# Editing a minibinder against aconitate hydratase

The target was aconitate hydratase from *Kurthia zopfii*, represented by a sequence that may be a single domain of the protein.

Target sequence: MIKPNLQSAVHNLIIYDLAIRTLNYNLPKIEELKTGSIYKAYTELLLIELRKDYKPLKQQLMLERISIVKWQQVDQFFSDVIVSTSGNDQSLRYAKKVLQYEVDSLVNYSPLS

Starting sequence of the 63-residue binder: QRVVFDAGDFSEEELRFLESIYEAMLRSRNASLLSSRPGRILFDFLRAALRRNGYPVRRRRRQ

A model of the two together, with the target as the first chain:
Amino acid sequence: MIKPNLQSAVHNLIIYDLAIRTLNYNLPKIEELKTGSIYKAYTELLLIELRKDYKPLKQQLMLERISIVKWQQVDQFFSDVIVSTSGNDQSLRYAKKVLQYEVDSLVNYSPLS
Amino acid sequence: QRVVFDAGDFSEEELRFLESIYEAMLRSRNASLLSSRPGRILFDFLRAALRRNGYPVRRRRRQ
């Protein structure tokens, strides 16, 4: 059971984790043509900044015995994240639209949006 | 490692994309990007490319 005072921190960890996974997944798919190389460079800068925030947050929660185990697809609308706790693993269900919004808000990644 | 960008001609659509990245880097979150060596190089490239192509280059946003 995640303590109420840690729920916001766990949510932030999950959003940062997903943001970093998404950028890492997209990075090698960017073509290296003129604007693609620029987009790739911008994406790499974002990853550096995200990791600066992610690493201490992850370490803080690991001291509380909280860590992300894995992501699971549920269906076209939902994803589950499995979080280890000191007692049992917890399954947290997220609407994919909420995850997309939170990640986009965190990274301001799409220069056309 | 040095980051080097092609200074070739850009289409209208490409220039609007560069402008979008330039504006994203000017926002407060992206201001910390401008303090790094790679971030400064990218920002200066974008500014020069936009200016060379007649796009207005806005002042850096102040806090």
């Amino acid at each position: 059971m995640i303590k109420p005072n840690l729920q916001s921190a766990v949510h932030n960890l999950i959003i940062y984790d997903l943001a970093i996974r998404t950028l890492n997944y997209n990075l090698p798919k960017i073509e290296e043509l003129k604007t693609g190389s620029i987009y790739k460079a911008y994406t790499e800068l974002l990853l550096i900044e995200l990791r600066k925030d992610y690493k201490p947050l992850k370490q803080q929660l690991m001291l509380e015995r909280i860590s992300i185990v894995k992501w699971q697809q549920v269906d076209q609308f939902f994803s589950d994240v499995i979080v280890s706790t000191s007692g049992n693993d917890q399954s947290l269900r997220y609407a994919k639209k909420v995850l997309q919004y939170e990640v986009d808000s965190l990274v301001n990644y799409s220069p056309l949006s | 490692q040095r980051v080097v960008f092609d200074a070739g001609d850009f289409s209208e659509e490409e220039l609007r994309f560069l402008e979008s990245i330039y504006e994203a880097m000017l926002r407060s979150r992206n201001a910390s990007l401008l303090s790094s060596r790679p971030g400064r190089i990218l920002f200066d490239f974008l500014r020069a490319a936009l200016r060379r192509n007649g796009y207005p280059v806005r002042r850096r946003r102040r806090q």

The site was mostly helical. On the target, a largely nonpolar surface formed by I38, Y39, A41, Y42 and L45 ran from K34 and T35 at one end to E49 at the other. The binder faced it with two helices and their neighboring loops.

All structures here were computed, and each effect reflects a model's assessment of the interface rather than a measurement. Every variant was made from, and compared with, the best binder so far, called the parent sequence. Edited positions always belong to the binder.

## Variant 1

The edits were L to F at position 18, in helix 1, and L to M at position 46, in helix 2. Binder L18 had rested against target I38, which binder L46 only grazed.

For this pair, the model expected binding to fall sharply, and neither edit was kept. It could not place the variant reliably, so the new contacts were unknown. A phenylalanine ring may have been too bulky beside target I38.

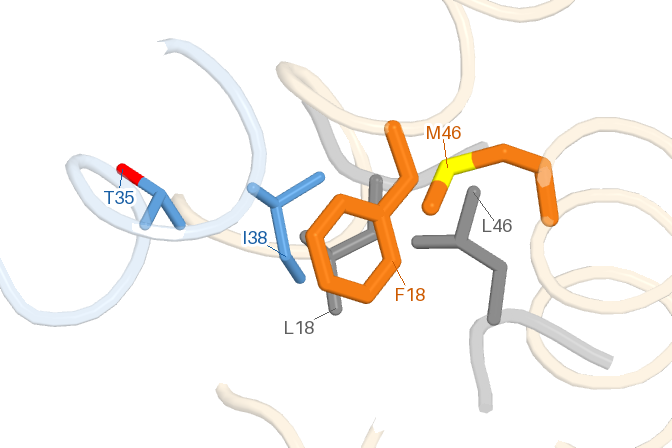
L to F at position 18 and L to M at position 46, with old side chains in gray, new ones in orange, and target T35 and I38 in blue. Each close-up shows one of several predicted models, with close polar atoms joined by dashes; the description keeps to bonds found in a majority of the models.

## Variant 2

This variant combined D to H at loop position 6 with F to L at position 45, in helix 2. Binder D6 had brushed target K34, while F45 lay against target I38.

The interface was predicted to bind far worse, and the parent sequence stayed. No dependable pose emerged. Losing either the ring over target I38 or a negative charge near target K34 could have contributed.

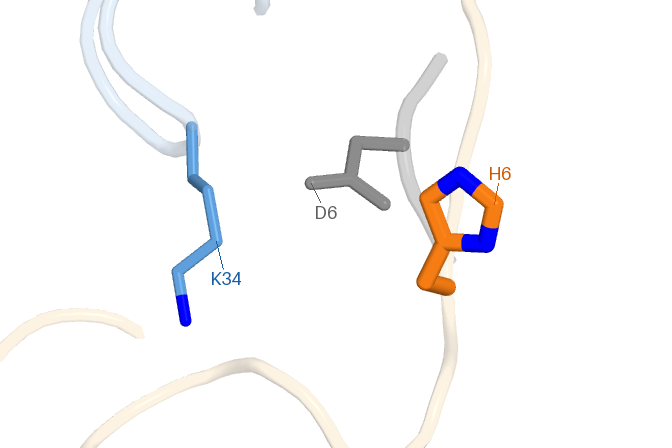
D to H at position 6 near target K34, overlaid on the parent sequence's pose.

## Variant 3

The edits were F to Y at position 17 and A to V at position 24, both in helix 1, and L to A at position 42, in helix 2. Binder F17 had contacted target T35, Y39 and L112, and A24 had skimmed target Y42 and N108. Binder L42 had covered target A41, Y42 and L45.

The predicted effect was strongly unfavorable for binding, and the edits were dropped. The binder's placement was uncertain, but shortening its L42 to alanine plausibly left a hollow in the middle of the interface.

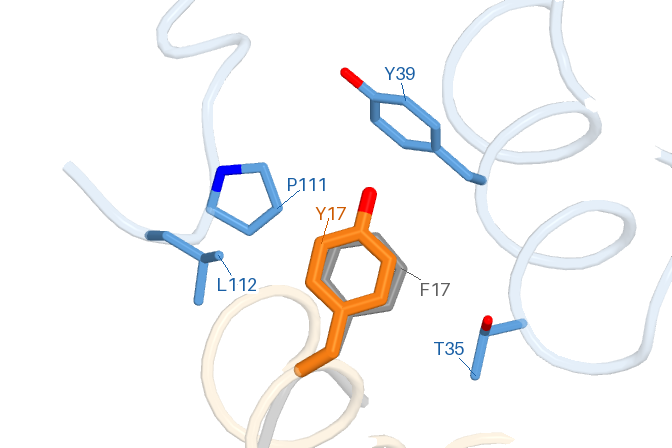
F to Y at position 17 near target T35, Y39, P111 and L112, overlaid on the parent sequence's pose.

## Variant 4

Three loop edits came together: F to Y at position 5, R to Q at position 29 and S to G at position 32. Binder F5 had sat on target I38 and A41, R29 had lightly touched target Y16, D53 and L106, and S32 had hydrogen-bonded to target E49.

The computed effect on binding was a reduction, so the parent sequence stood. New contacts could not be assigned. Glycine cannot make serine's side-chain hydrogen bond, and tyrosine's hydroxyl may have been poorly suited to a nonpolar patch.

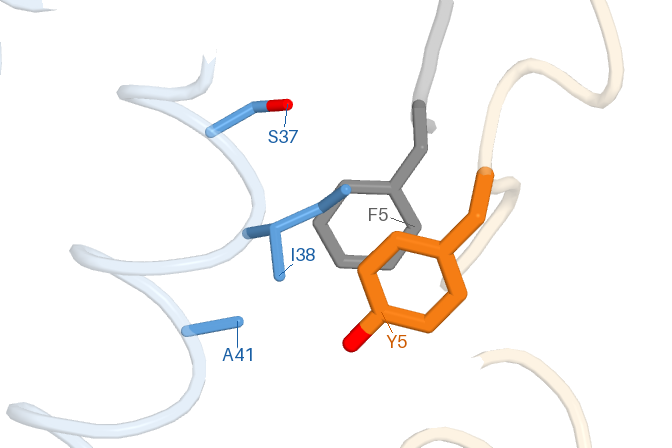
F to Y at position 5 beside target S37, I38 and A41.

## Variant 5

The edits were F to W at position 17, L to M at position 18 and R to L at position 29. Binder F17 had met target T35, Y39 and L112, L18 had met target I38, and R29 had made only glancing contact.

The model expected a steep fall in binding, and nothing was carried forward. It found no convincing pose, perhaps because a larger ring and a reshaped neighbor kept helix 1 from seating.

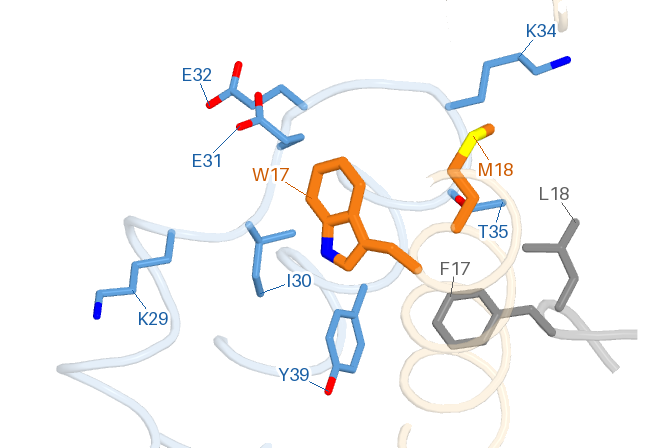
F to W at position 17 and L to M at position 18 near target K34, T35 and Y39, overlaid on the parent sequence's pose.

## Variant 6

This variant carried F to M at position 5, L to V at position 18 and I to F at position 21. Binder F5 and L18 had shared target I38, with F5 also reaching target A41. Binder I21, in helix 1, had leaned on target Y42 and P111.

The modelled interface bound far worse, and the variant was set aside without a trustworthy pose. Every replacement was still hydrophobic, which suggested that shape mattered here as well as oiliness.

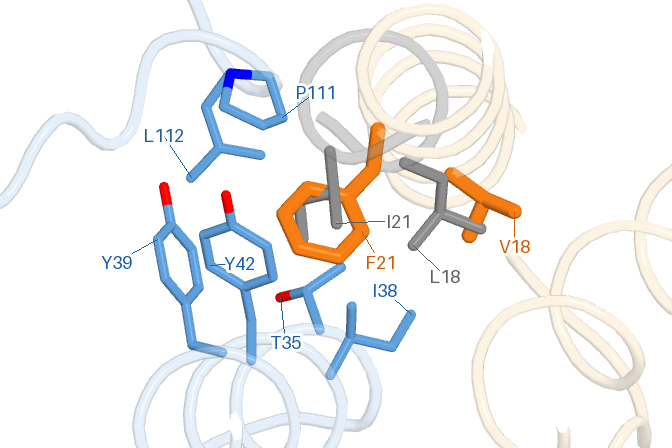
I to F at position 21 and L to V at position 18 among target I38, Y39, Y42 and P111.

## Variant 7

The edits were M to L at position 25, in helix 1, and L to M at loop position 33. Binder M25 had touched target Y42, and L33 had touched target L45 and E49.

The predicted effect was favorable for binding, and this variant became the parent sequence. Binder L25 stayed on target Y42, while M33 kept leucine's contacts and added target Y42 and L46. Binder A24 also settled against target Y42, and binder L46 against target I38. Methionine's longer, flexible chain at position 33 may have followed the surface better, although neither edit was tested alone.

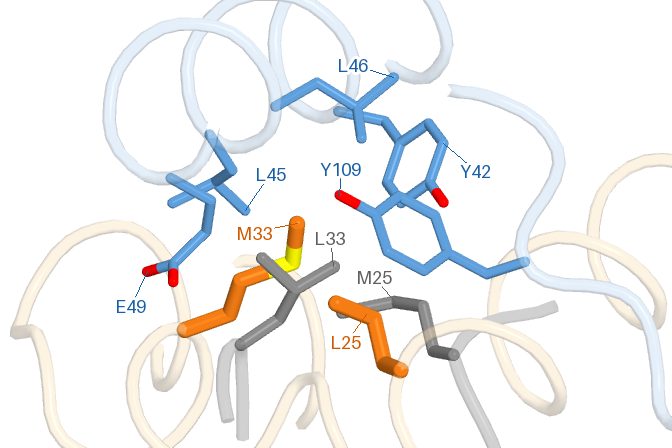
L to M at position 33 and M to L at position 25 with target Y42, L45, L46 and E49.

## Variant 8

This variant paired F to Y at loop position 10 with M to I at position 33. Binder F10 had contacted target T35 and I38, and M33 had spanned target Y42, L45, L46 and E49.

Judged against the parent sequence, the computed effect on binding was about neutral, and the edits were not kept. Binder Y10 met target K34 and T35, while I33 retained only target E49. New contacts may have offset the losses: binder D6 reached target K34, and binder N30 touched and hydrogen-bonded to target E49.

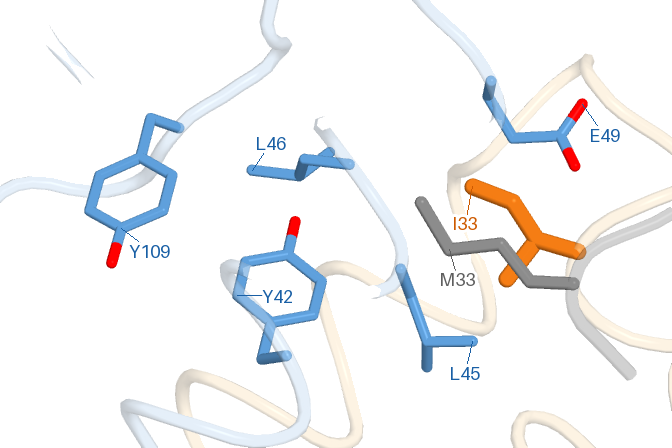
M to I at position 33 with target Y42, L45, L46 and E49.

## Variant 9

The edits were F to Y at position 10, F to V at position 17 and L to M at position 25. Binder F10 had lain against target T35 and I38, F17 against target T35 and Y39, and L25 against target Y42.

The model expected binding to hold roughly steady, so the parent sequence remained. Binder Y10 added target K34, and M25 kept target Y42. Binder V17 merely grazed target L112, and binder L46 left target I38. The ring at position 17 seemed dispensable, unless the other edits compensated.

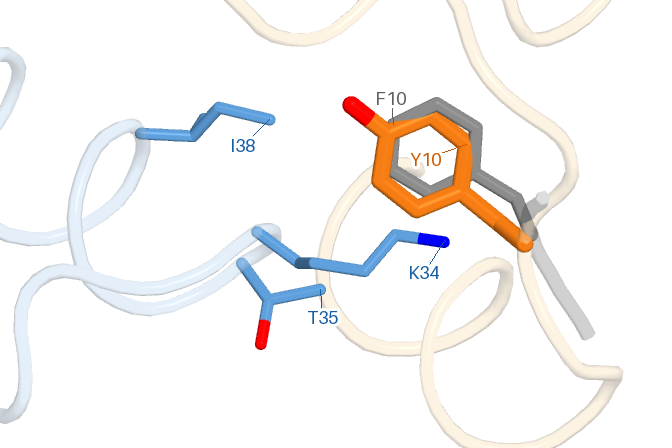
F to Y at position 10 beside target K34, T35 and I38.

## Variant 10

Here R to K at position 27, in helix 1, accompanied L to A at position 42. Binder R27 had just reached target Y109, while L42 sat on target A41 and Y42.

This interface was predicted to bind much more weakly, and both edits were discarded. No reliable pose was found. Since lysine preserved the charge at a peripheral position, the lost leucine was the likelier cause, echoing variant 3.

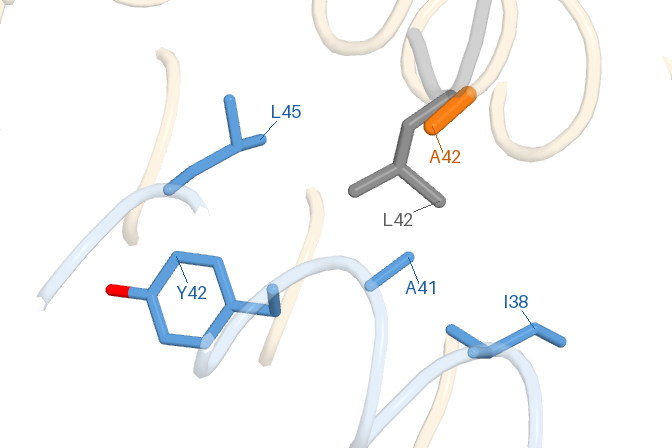
L to A at position 42 near target I38, A41, Y42 and L45, overlaid on the parent sequence's pose.

## Variant 11

The edits were E to W at position 14, A to H at position 24 and R to N at position 29. Binder E14, in helix 1, had formed a salt bridge with target K34 and touched target T35. Binder A24 had rested on target Y42, and R29 had skimmed target S105 and N108.

The computed effect was highly unfavorable for binding, leaving the parent sequence in place. The arrangement of the complex was unresolved. Removing the charge pair or crowding target Y42 with histidine could each have been costly.

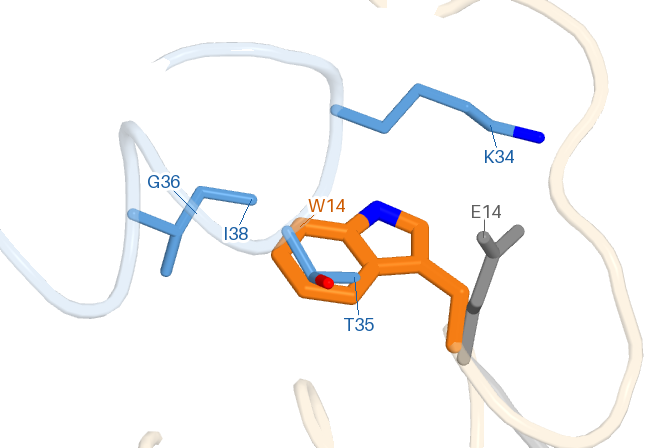
E to W at position 14 near target K34, T35 and I38, overlaid on the parent sequence's pose.

## Variant 12

This variant combined M to E at position 33, S to L at loop position 36 and L to V at position 42. Binder M33 had covered target Y42, L45, L46 and E49, S36 had brushed target L45, and L42 had contacted target A41 and Y42.

The predicted effect on binding was a large reduction, and the edits were dropped. The model could not settle on a pose. Glutamate may have been repelled by target E49, and valine may have been too short to replace leucine.

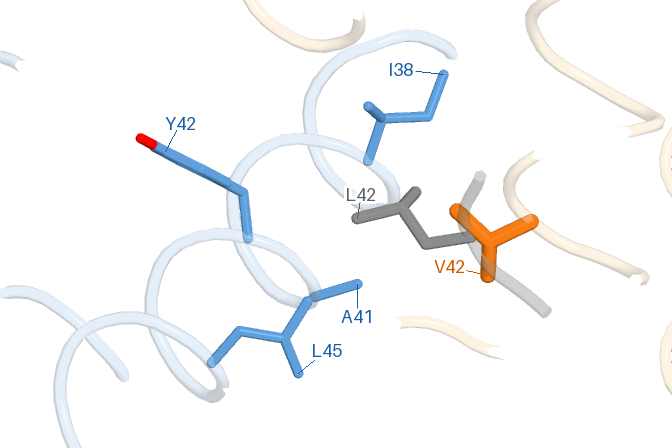
L to V at position 42 near target A41, Y42 and L45, overlaid on the parent sequence's pose.

## Variant 13

The edits were E to K at position 14, R to S at position 29 and F to L at position 45. Binder E14 had paired with target K34 and touched target T35, R29 had grazed target S105 and N108, and F45 had pressed on target I38.

The model expected binding to drop steeply, and the parent sequence stayed. New contacts were uncertain. Lysine would face a like charge at target K34, but losing binder F45, as in variant 2, was another possible cause.

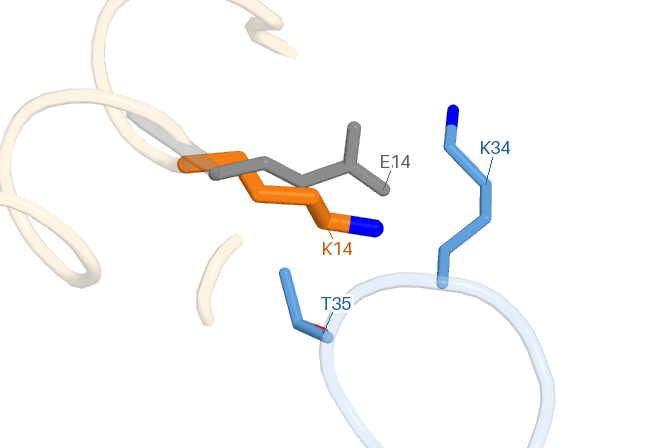
E to K at position 14 near target K34 and T35, overlaid on the parent sequence's pose.

## Variant 14

This variant carried S to R at position 20, L to M at position 25 and N to F at loop position 30. Binder S20, in helix 1, had no lasting contact in the parent sequence. Binder L25 had rested on target Y42, which N30 only brushed.

The interface was predicted to bind better, making this the new parent sequence. Binder F30 lay across target L46, E49 and L50, R20 touched target P111 and hydrogen-bonded to its backbone, and M25 kept target Y42. Binder I21 gained target I38 and binder L42 gained target L45, while binder A24, M33 and L46 lost target Y42, E49 and I38, respectively. Covering the target's leucines with a ring plausibly helped, though the edits' contributions could not be separated.

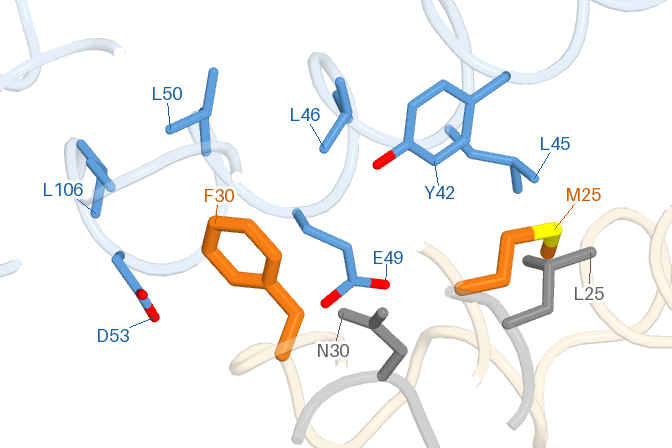
N to F at position 30 and L to M at position 25 with target Y42, L46, E49 and L50.

## Variant 15

The edits were F to V at position 17 and A to P at loop position 31. Binder F17 had contacted target T35 and Y39, while A31 had no consistent partner.

The modelled effect was roughly neutral for binding, and neither edit was retained. Binder V17 kept target T35, and P31 likewise found no steady partner. Binder I21 picked up target Y39 and binder A24 regained target Y42, perhaps making up for the missing ring.

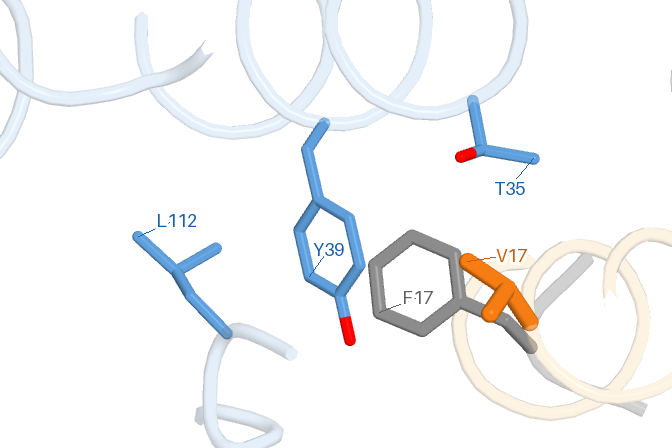
F to V at position 17 beside target T35, Y39 and L112.

## Variant 16

Here F to V at position 17 came with I to R at position 21. Binder F17 had touched target T35 and Y39, and I21 had nestled among target I38, Y42 and L112.

Against the parent sequence, the predicted effect was a large loss of binding, and the variant was discarded. It had no credible pose. Because binder V17 had been tolerated twice, suspicion fell on arginine bringing a charge into nonpolar surroundings.

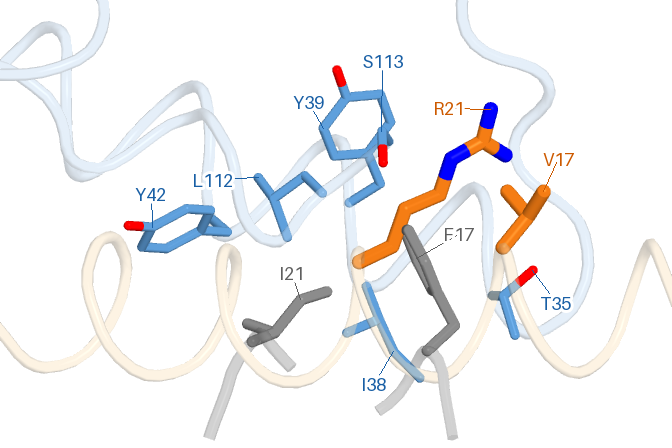
I to R at position 21 and F to V at position 17 near target I38, Y39, Y42 and L112, overlaid on the parent sequence's pose.

## Variant 17

The edits were F to Y at position 10 and R to D at position 27. Binder F10 had contacted target K34 and I38, and R27 had grazed target N108.

The model expected binding to rise, and both edits were kept. Binder Y10 added target T35, D27 made no persistent contact, and binder R29 came to rest on target L106. These small shifts did not clearly explain the gain. Binder Y10 had also appeared in two neutral variants, so the charge reversal or the changed sequence background may have mattered.

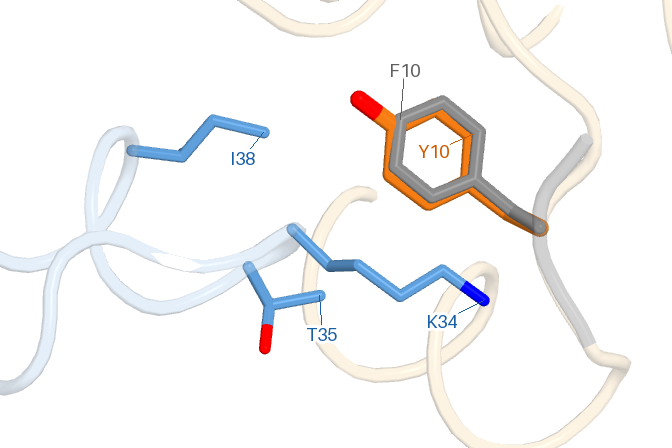
F to Y at position 10 with target K34, T35 and I38.

## The resulting design

Variant 17 was the best overall, with a confidently modelled interface and far better predicted binding than the start. It carried Y10, R20, D27, F30 and M33, while position 25 had returned to methionine.

Final sequence: QRVVFDAGDYSEEELRFLERIYEAMLDSRFASMLSSRPGRILFDFLRAALRRNGYPVRRRRRQ

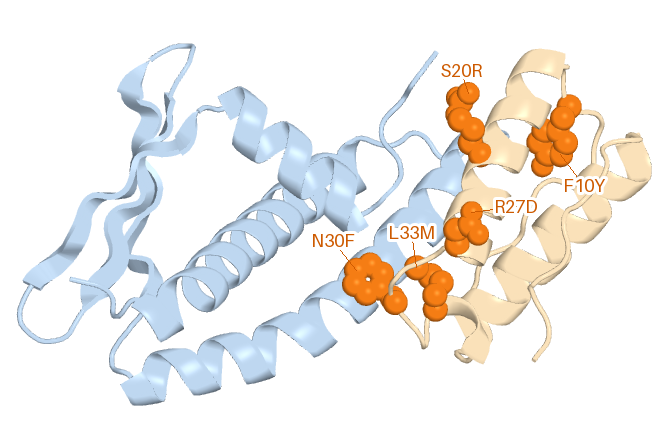
The whole final complex, with the target in pale blue, the binder in pale orange and side chains that differ from the start as orange spheres.

## What this target wanted from a binder

The predictions favored a closely fitted hydrophobic center. Binder F5, L18 and F45 gathered around target I38, binder I21 bridged target I38 and Y42, and binder L42 covered target A41, Y42 and L45. At position 25, either methionine or leucine reached target Y42.

At one end, the favored design placed an aromatic residue at position 10 and an acidic one at position 14 beside target K34 and T35. At the other, it used nonpolar loop residues, with binder F30 on target L46 and L50 and binder M33 on target L45. Binder S32 supplied hydrogen bonds to target E49 and K52. Position 17 accepted phenylalanine or valine, whereas variants with larger rings there fared poorly.

Because edits always came in groups, advice on single positions remained an inference. The predictions favored keeping the shapes of binder F5, L18 and I21, and argued against shrinking binder L42 or F45, removing the acid at position 14, or putting a charge at position 21 or 33.